The binder covers a largely helical surface of the beta(1,3)galactosyltransferase EpsH from Peptostreptococcus porci, where nonpolar side chains lie among charged ones beside a stretch of loop.

Target sequence: MIFVILGTQKHQFDRLLKQIDILVEKKVIRDEVFAQIGNSSYTPVNYGFKRFLSKLEFDEIIKKLSLVLTHAGTGSIMTALKYEKIVIAVPRLSKYNEHVDDHQIQIIDQLGDMGVIIPCRELENLEEVYLNSQKDVLKKYVSNRDEMIDDIDKFICDLFSL

Starting minibinder, 90 residues in three helices: GPIEVKNGLLKYVDDKNDEAEAVAKAGEDDMVDKLESIMDQVLDAFDATIMAIAAIPGSYTKDDDKKYKAFRPKLYKQLVYQMVYLILSR

Modelled complex:
């Protein structure tokens, strides 16, 4: 079962919900799909949905699923990773009135480079990204704590000539 | 002075990383909310430190402000990376 997470943001993500309907209709996605659609106007035709889930409902669904397909909100991604789920993340874009800015692109680029999520930067690639997600092996990663502290130190020293 | 203010920030960031490690290891229902709060606290402390040092007369230009605004998103990305690392390695 695939869990689709759009979060509780006021902006719609109808583009993603429509693309998922296309892939279910085409039998590319054969697994059962359930979506939290939030404030989106589009009503899925080929899969189950609710607008908002209680914490209990959300926790019950996410524990049973192996694949999360989500907008690139940091909270949604970290929650899916907490439950050890495979994550495909699609960024909300301001040009489609899905968010006030495009910062979600930066999030998927960072976490995709880390190898901990599967980025879907362009929605038209969702079919390919989904099919490849079933073959992916996540990369090993290391702490960047020391680099973070060193970078802050060097930046402040350079900026203020310290 | 500016060096002491900077070193205070570095200690604070170090302590917040310890706090984040403890939050991830505890694995409670509010883990993600707490980790996001820690990220916000680090960013706020960084911003406050820049403003405190910049308040010294004649030390902060428009070019410095551009550098600060370019660095801040990089720090945010490092925080997200580290929180995800802690979640996955707990």
């Amino acid at each position: 079962m695939i869990f689709v997470i759009l979060g509780t943001q006021k902006h719609q993500f109808d583009r993603l919900l429509k693309q998922i309907d296309i892939l279910v209709e085409k039998k590319v996605i054969r697994d059962e799909v359930f979506a939290q659609i939030g404030n989106s106007s589009y009503t899925p035709v080929n899969y189950g949905f609710k607008r908002f889930l209680s914490k209990l409902e959300f926790d019950e669904i996410i524990k049973k699923l192996s694949l999360v397909l989500t907008h690139a909100g940091t909270g949604s991604i970290m929650t899916a990773l907490k439950y050890e789920k495979i994550v495909i993340a699609v960024p909300r874009l301001s040009k489609y009135n899905e968010h006030v800015d495009d910062h979600q692109i930066q999030i998927i680029d960072q976490l995709g480079d880390m190898g901990v999520i599967i980025p879907c930067r362009e929605l038209e690639n969702l079919e390919e990204v989904y099919l490849n997600s079933q073959k992916d092996v996540l990369k090993k990663y290391v702490s960047n704590r020391d680099e973070m502290i060193d970078d802050i130190d060097k930046f402040i020293c350079d900026l203020f000539s310290l | 002075g500016p060096i002491e203010v900077k070193n205070g920030l570095l200690k604070y960031v170090d302590d917040k990383n310890d706090e984040a490690e403890a939050v991830a290891k505890a694995g409670e229902d509010d883990m993600v909310d707490k980790l996001e709060s820690i990220m916000d606290q680090v960013l706020d402390a960084f911003d406050a430190t820049i403003m405190a040092i910049a308040a010294i007369p004649g030390s902060y230009t428009k070019d410095d402000d551009k550098k600060y605004k370019a660095f801040r998103p990089k720090l945010y990305k490092q925080l997200v990376y580290q929180m995800v690392y802690l979640i996955l390695s707990r």

All structures and binding outcomes here are computer predictions, not measurements. Each candidate adds mutations to the template, the best design so far. Residues of EpsH are marked "target"; all others belong to the binder.

## Candidate 1

What does P73→M do in helix 3?

Result: The mutation is predicted to be helpful. Proline only grazes target Q106, whereas methionine rests against it. Longer reach may explain the gain, as may removing a proline from a helix. M73 joins the template.

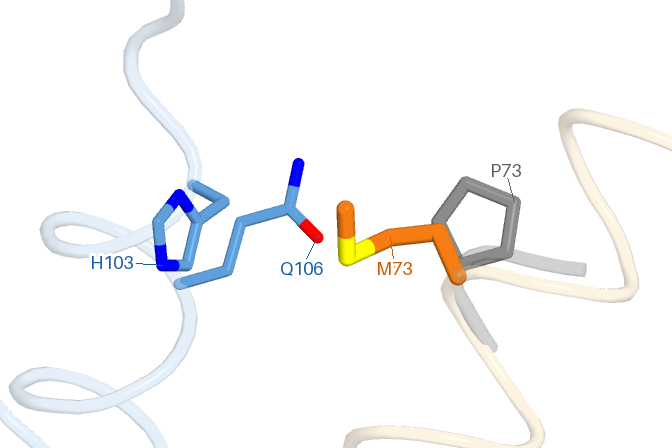
P73→M beside target H103 and Q106, with the old side chain gray, the new one orange and target residues blue. Here and below, any dashes link polar atoms that lie close in one sampled model; the text counts only contacts that most of the models share.

## Candidate 2

Does removing a charge from helix 1 with D18→Q matter?

Result: It is predicted to be harmless, and the template stays. The salt bridge to target R145 fades to a glancing contact. D14 and E21 also pair with that arginine in the starting design, which may make this charge dispensable.

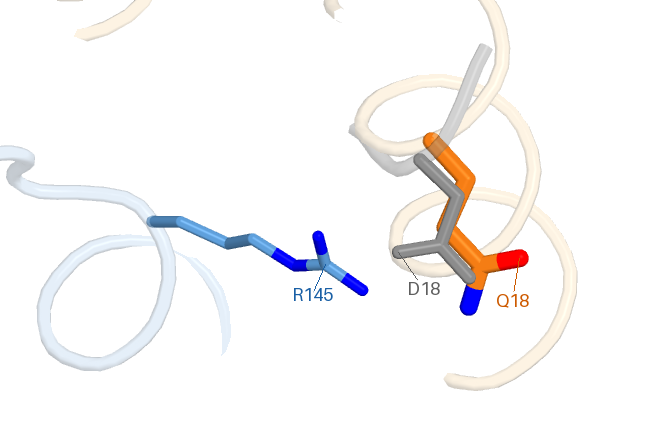
D18→Q beside target R145.

## Candidate 3

How does helix 3 take Q82→H?

Result: Predicted binding is about the same, so Q82 remains. Glutamine hydrogen-bonds to target S143 and the backbone of target N144. Histidine keeps only a contact with target M148, and the contacts do not explain why this costs so little.

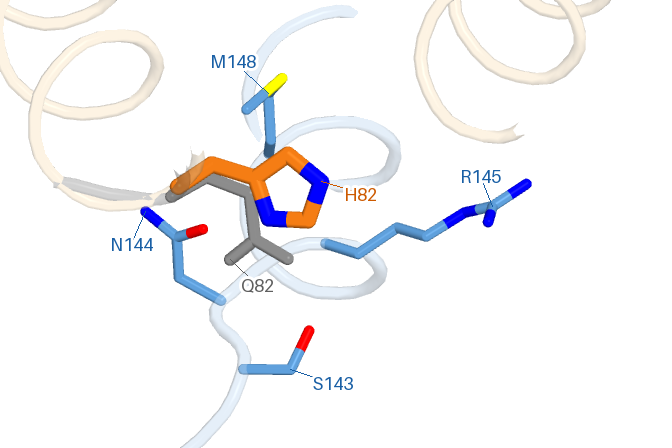
Q82→H with target S143, N144, R145 and M148.

## Candidate 4

What follows from D29→Q, in the loop before helix 2?

Result: The change is predicted to be neutral and is not kept. Glutamine reaches target K55 and hydrogen-bonds to target D59, without evident benefit. The backbone hydrogen bond to target K82 persists with either side chain.

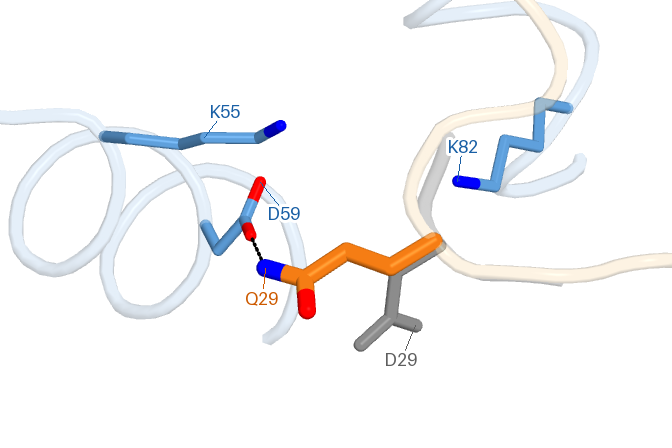
D29→Q with target K55, D59 and K82.

## Candidate 5

What happens when F71→V shrinks a side chain on helix 3?

Result: This is predicted to be harmless, leaving the template as it is. The ring lies against target D151, I152 and F155, while valine reaches only the last. I50 now also meets target F155, perhaps compensating.

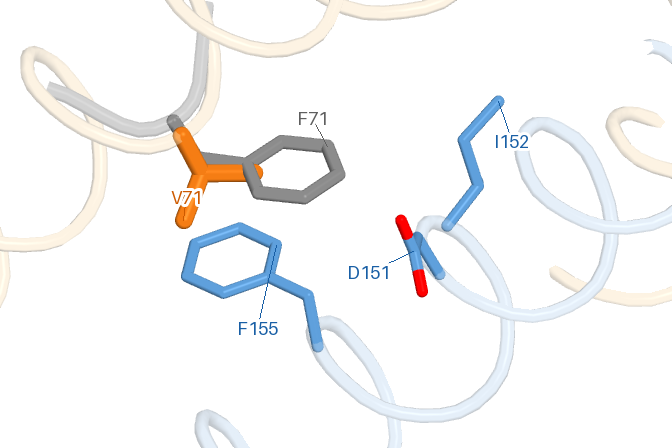
F71→V with target D151, I152 and F155.

## Candidate 6

How does N17→D, an amide-to-acid swap in helix 1, fare?

Result: It is predicted to be very harmful, so N17 stays. Asparagine rests on target R145, but aspartate finds no stable partner. The binder shifts, and K6 loses its salt bridge to target D153. Another negative charge among D14, D18 and E21 may unsettle this region.

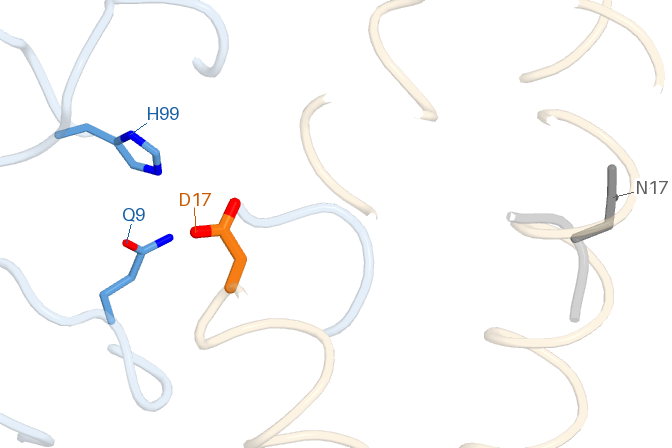
N17→D with target Q9 and H99, the old binder overlaid on the new pose.

## Candidate 7

What if Y81→A trims a helix 3 side chain to a methyl group?

Result: Trimming is predicted to be helpful, and A81 enters the template. Alanine still touches target Q110 and M114, but gives up target N144 and a hydrogen bond to the backbone of target V142. Q82 regains a hydrogen bond to the backbone of target R145, suggesting that less bulk lets the helix settle better.

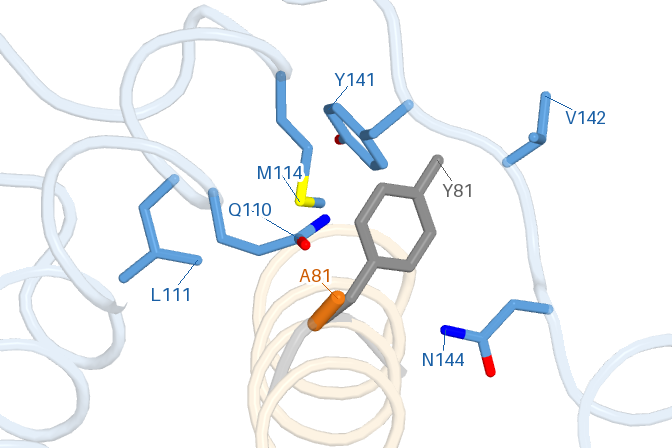
Y81→A among target Q110, M114, V142 and N144.

## Candidate 8

One turn along, what does Y85→V do?

Result: The prediction is essentially unchanged, and Y85 stays. Valine covers target Y141, V142 and S143 just as tyrosine does, so this loop does not seem to require an aromatic partner.

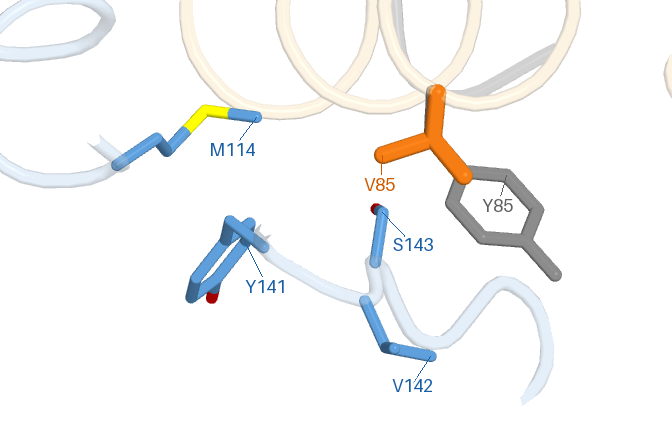
Y85→V with target Y141, V142 and S143.

## Candidate 9

Does S89→T, at the end of helix 3, make a difference?

Result: Threonine is predicted to be harmless but no better, and is not adopted. Serine has no lasting target contact, while threonine meets target Y141. That contact may be too peripheral to matter.

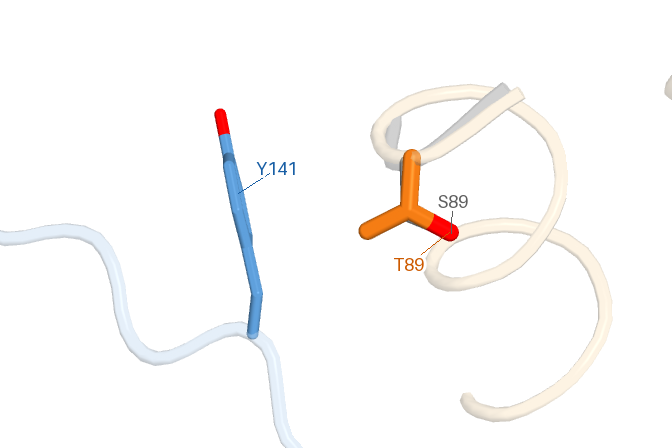
S89→T beside target Y141.

## Candidate 10

What comes of P2→M/I87→F, in helices 1 and 3?

Result: The pair is predicted to be very harmful and is dropped. Position 2 still touches target L162, and position 87 target M78, L81 and K82. However, V32 loses target T79 and E36 loses target M78. The larger ring may displace helix 2, though neither mutation is tested alone.

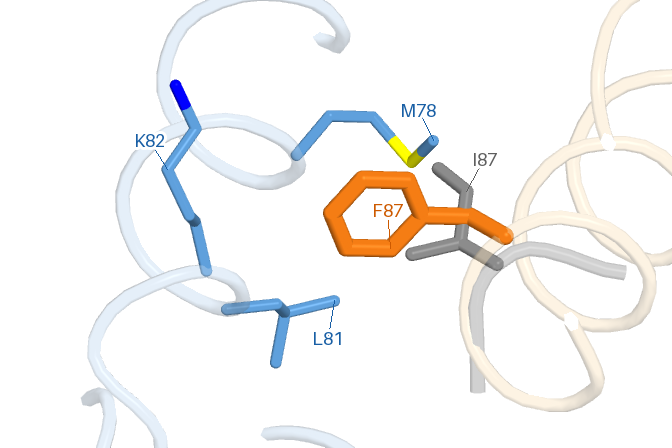
I87→F with target M78, L81 and K82.

## Candidate 11

How do the nonpolar swaps V80→M/I87→L fare in helix 3?

Result: They are predicted to be severely harmful, so the template stands. Position 80 trades target T74 for target I107, and position 87 loses target L81 and K82. E36 also loses its hydrogen bond to target T74. Side-chain shape probably matters here, but the blame cannot be divided.

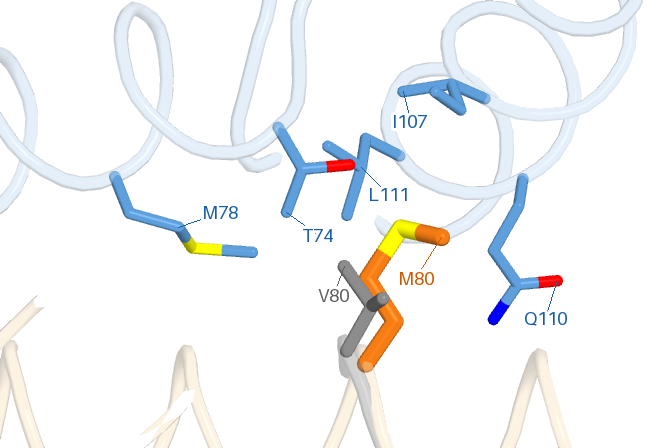
V80→M with target T74, I107 and L111.

## Candidate 12

What is the effect of E21→Y/F71→K, in helices 1 and 3?

Result: Together they are predicted to be harmless, and neither is kept. Tyrosine forfeits the salt bridge to target R145. Lysine preserves the ring's contacts with target D151, I152 and F155, plausibly through its long hydrocarbon stem.

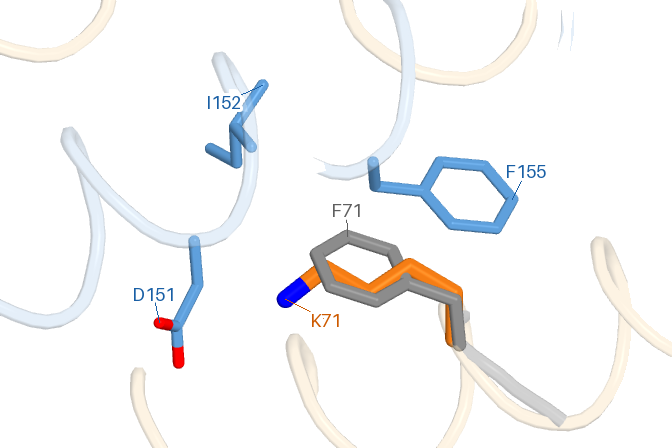
F71→K with target D151, I152 and F155.

## Candidate 13

What happens with F46→H/K77→L, in helices 2 and 3?

Result: This combination is predicted to be helpful, and both mutations join the template. Histidine keeps target F155 but loses target I152. Leucine keeps target Q106 and exchanges target Q110 for the nonpolar target I107, a plausible match. Elsewhere, I50, S59 and Y60 gain contacts with target F155, L159 or F160. Neither mutation can be credited alone.

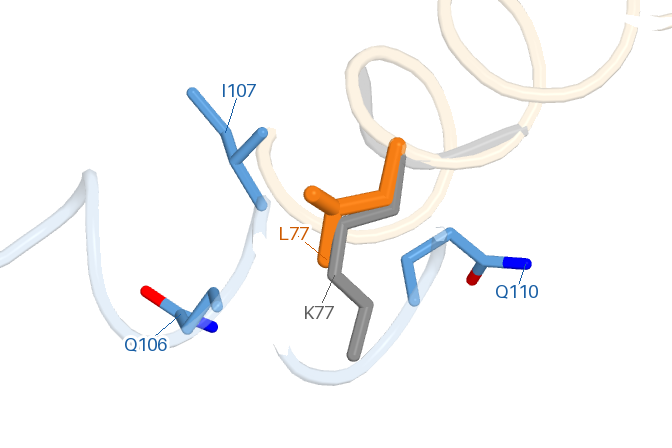
K77→L with target Q106, I107 and Q110.

## Candidate 14

How do helices 1 and 3 respond to K6→R/F71→L?

Result: The pair is predicted to be harmful and is set aside. Arginine retains the salt bridge to target D153 but loses target C157, while leucine loses target I152. Earlier tolerance at position 71 casts suspicion on arginine, although the template has since changed and leucine is not tested alone.

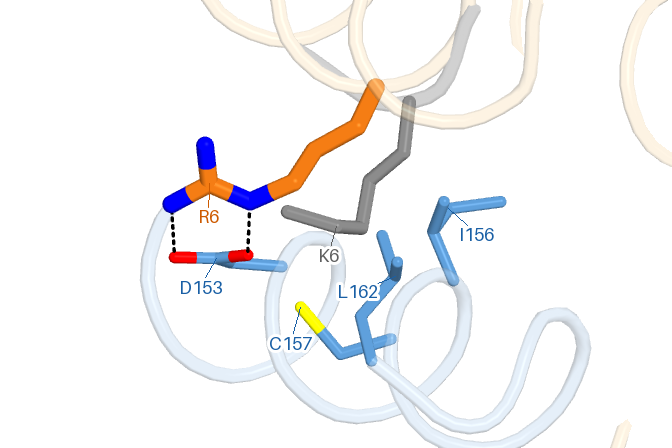
K6→R with target D153, I156, C157 and L162.

## Candidate 15

What does V32→Y do in helix 2?

Result: Tyrosine is predicted to be very harmful, so V32 remains. Valine sits against target M78 and T79. Tyrosine leaves the latter and hydrogen-bonds to target T74, while E36 loses its bonds to target T74 and G75, and D29 its bond to target K82. The ring seems to intrude on E36's place.

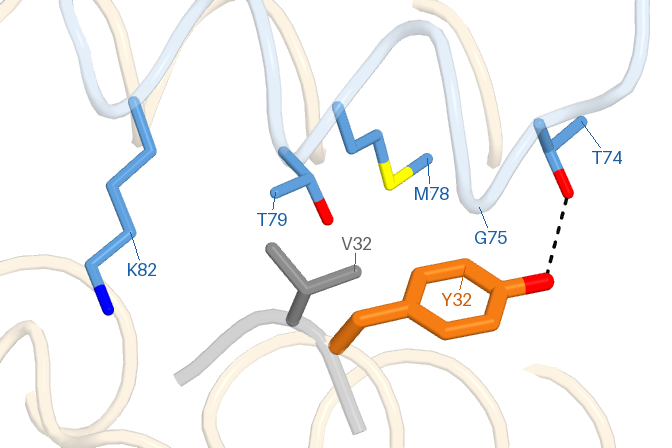
V32→Y with target T74, G75, M78 and T79.

## Candidate 16

What about the flexible side chain of V32→M?

Result: Methionine is predicted to be harmful too, though less so, and is not kept. It touches target M78 and K82, but the same E36 and D29 hydrogen bonds disappear. Both replacements outsize valine, which points to limited room.

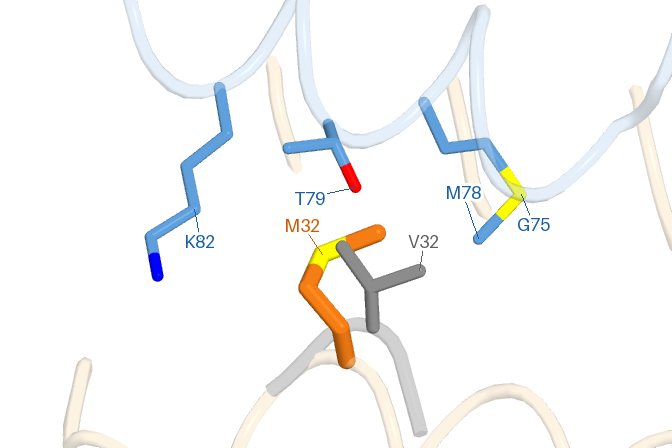
V32→M with target G75, M78, T79 and K82.

## Candidate 17

What follows from M31→W/Y60→V, in helix 2 and the loop after it?

Result: A harmful effect is predicted, and the template holds. Tryptophan touches target K82 as methionine does, but D29 loses its hydrogen bond there. Valine abandons tyrosine's contacts with target L159 and F160. Either change could be responsible.

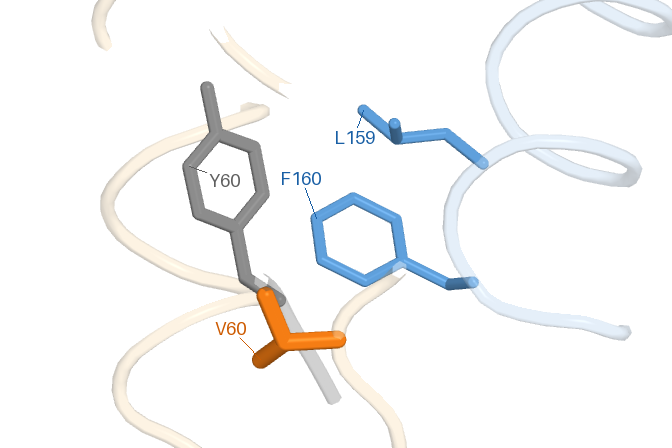
Y60→V with target L159 and F160.

## What the predictions favor

The best design carries F46→H/P73→M/K77→L/Y81→A and is predicted to bind far better than the start.

Final sequence: GPIEVKNGLLKYVDDKNDEAEAVAKAGEDDMVDKLESIMDQVLDAHDATIMAIAAIPGSYTKDDDKKYKAFRMKLYLQLVAQMVYLILSR

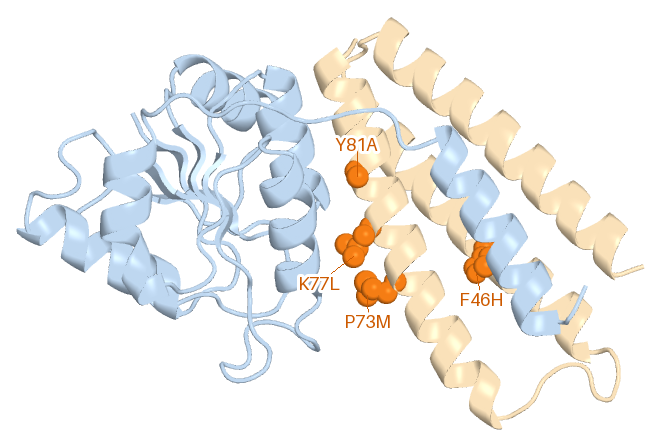
The final complex, with the target pale blue, the binder pale orange and side chains that differ from the start as orange spheres.

The predictions favor broad nonpolar coverage of the target's last helix. L10, V13, L75 and L79 cover the area around target M148 and I152, while I50, I53 and Y60 gather around target F160. Polar contacts run alongside: K6 pairs with target D153, and a neutral N17 sits among acids facing target R145.

On helix 3, they favor methionine over proline at 73 and alanine over tyrosine at 81. Leucine at 77 is supported only together with histidine at 46. Around target T74, M78 and K82, the preferred set is the beta-branched V32, V80 and I87, with room for E36 to hydrogen-bond, though the evidence for 80 and 87 comes from paired mutations.

Positions 18, 21, 29, 82, 85 and 89 tolerate the replacements tried, and 71 accepts valine or lysine, so gaining or losing a contact is no sure guide. The predictions argue against an acid at 17 and extra bulk at 32 and, less directly, against reshaping 80 and 87 or replacing K6, M31 and Y60.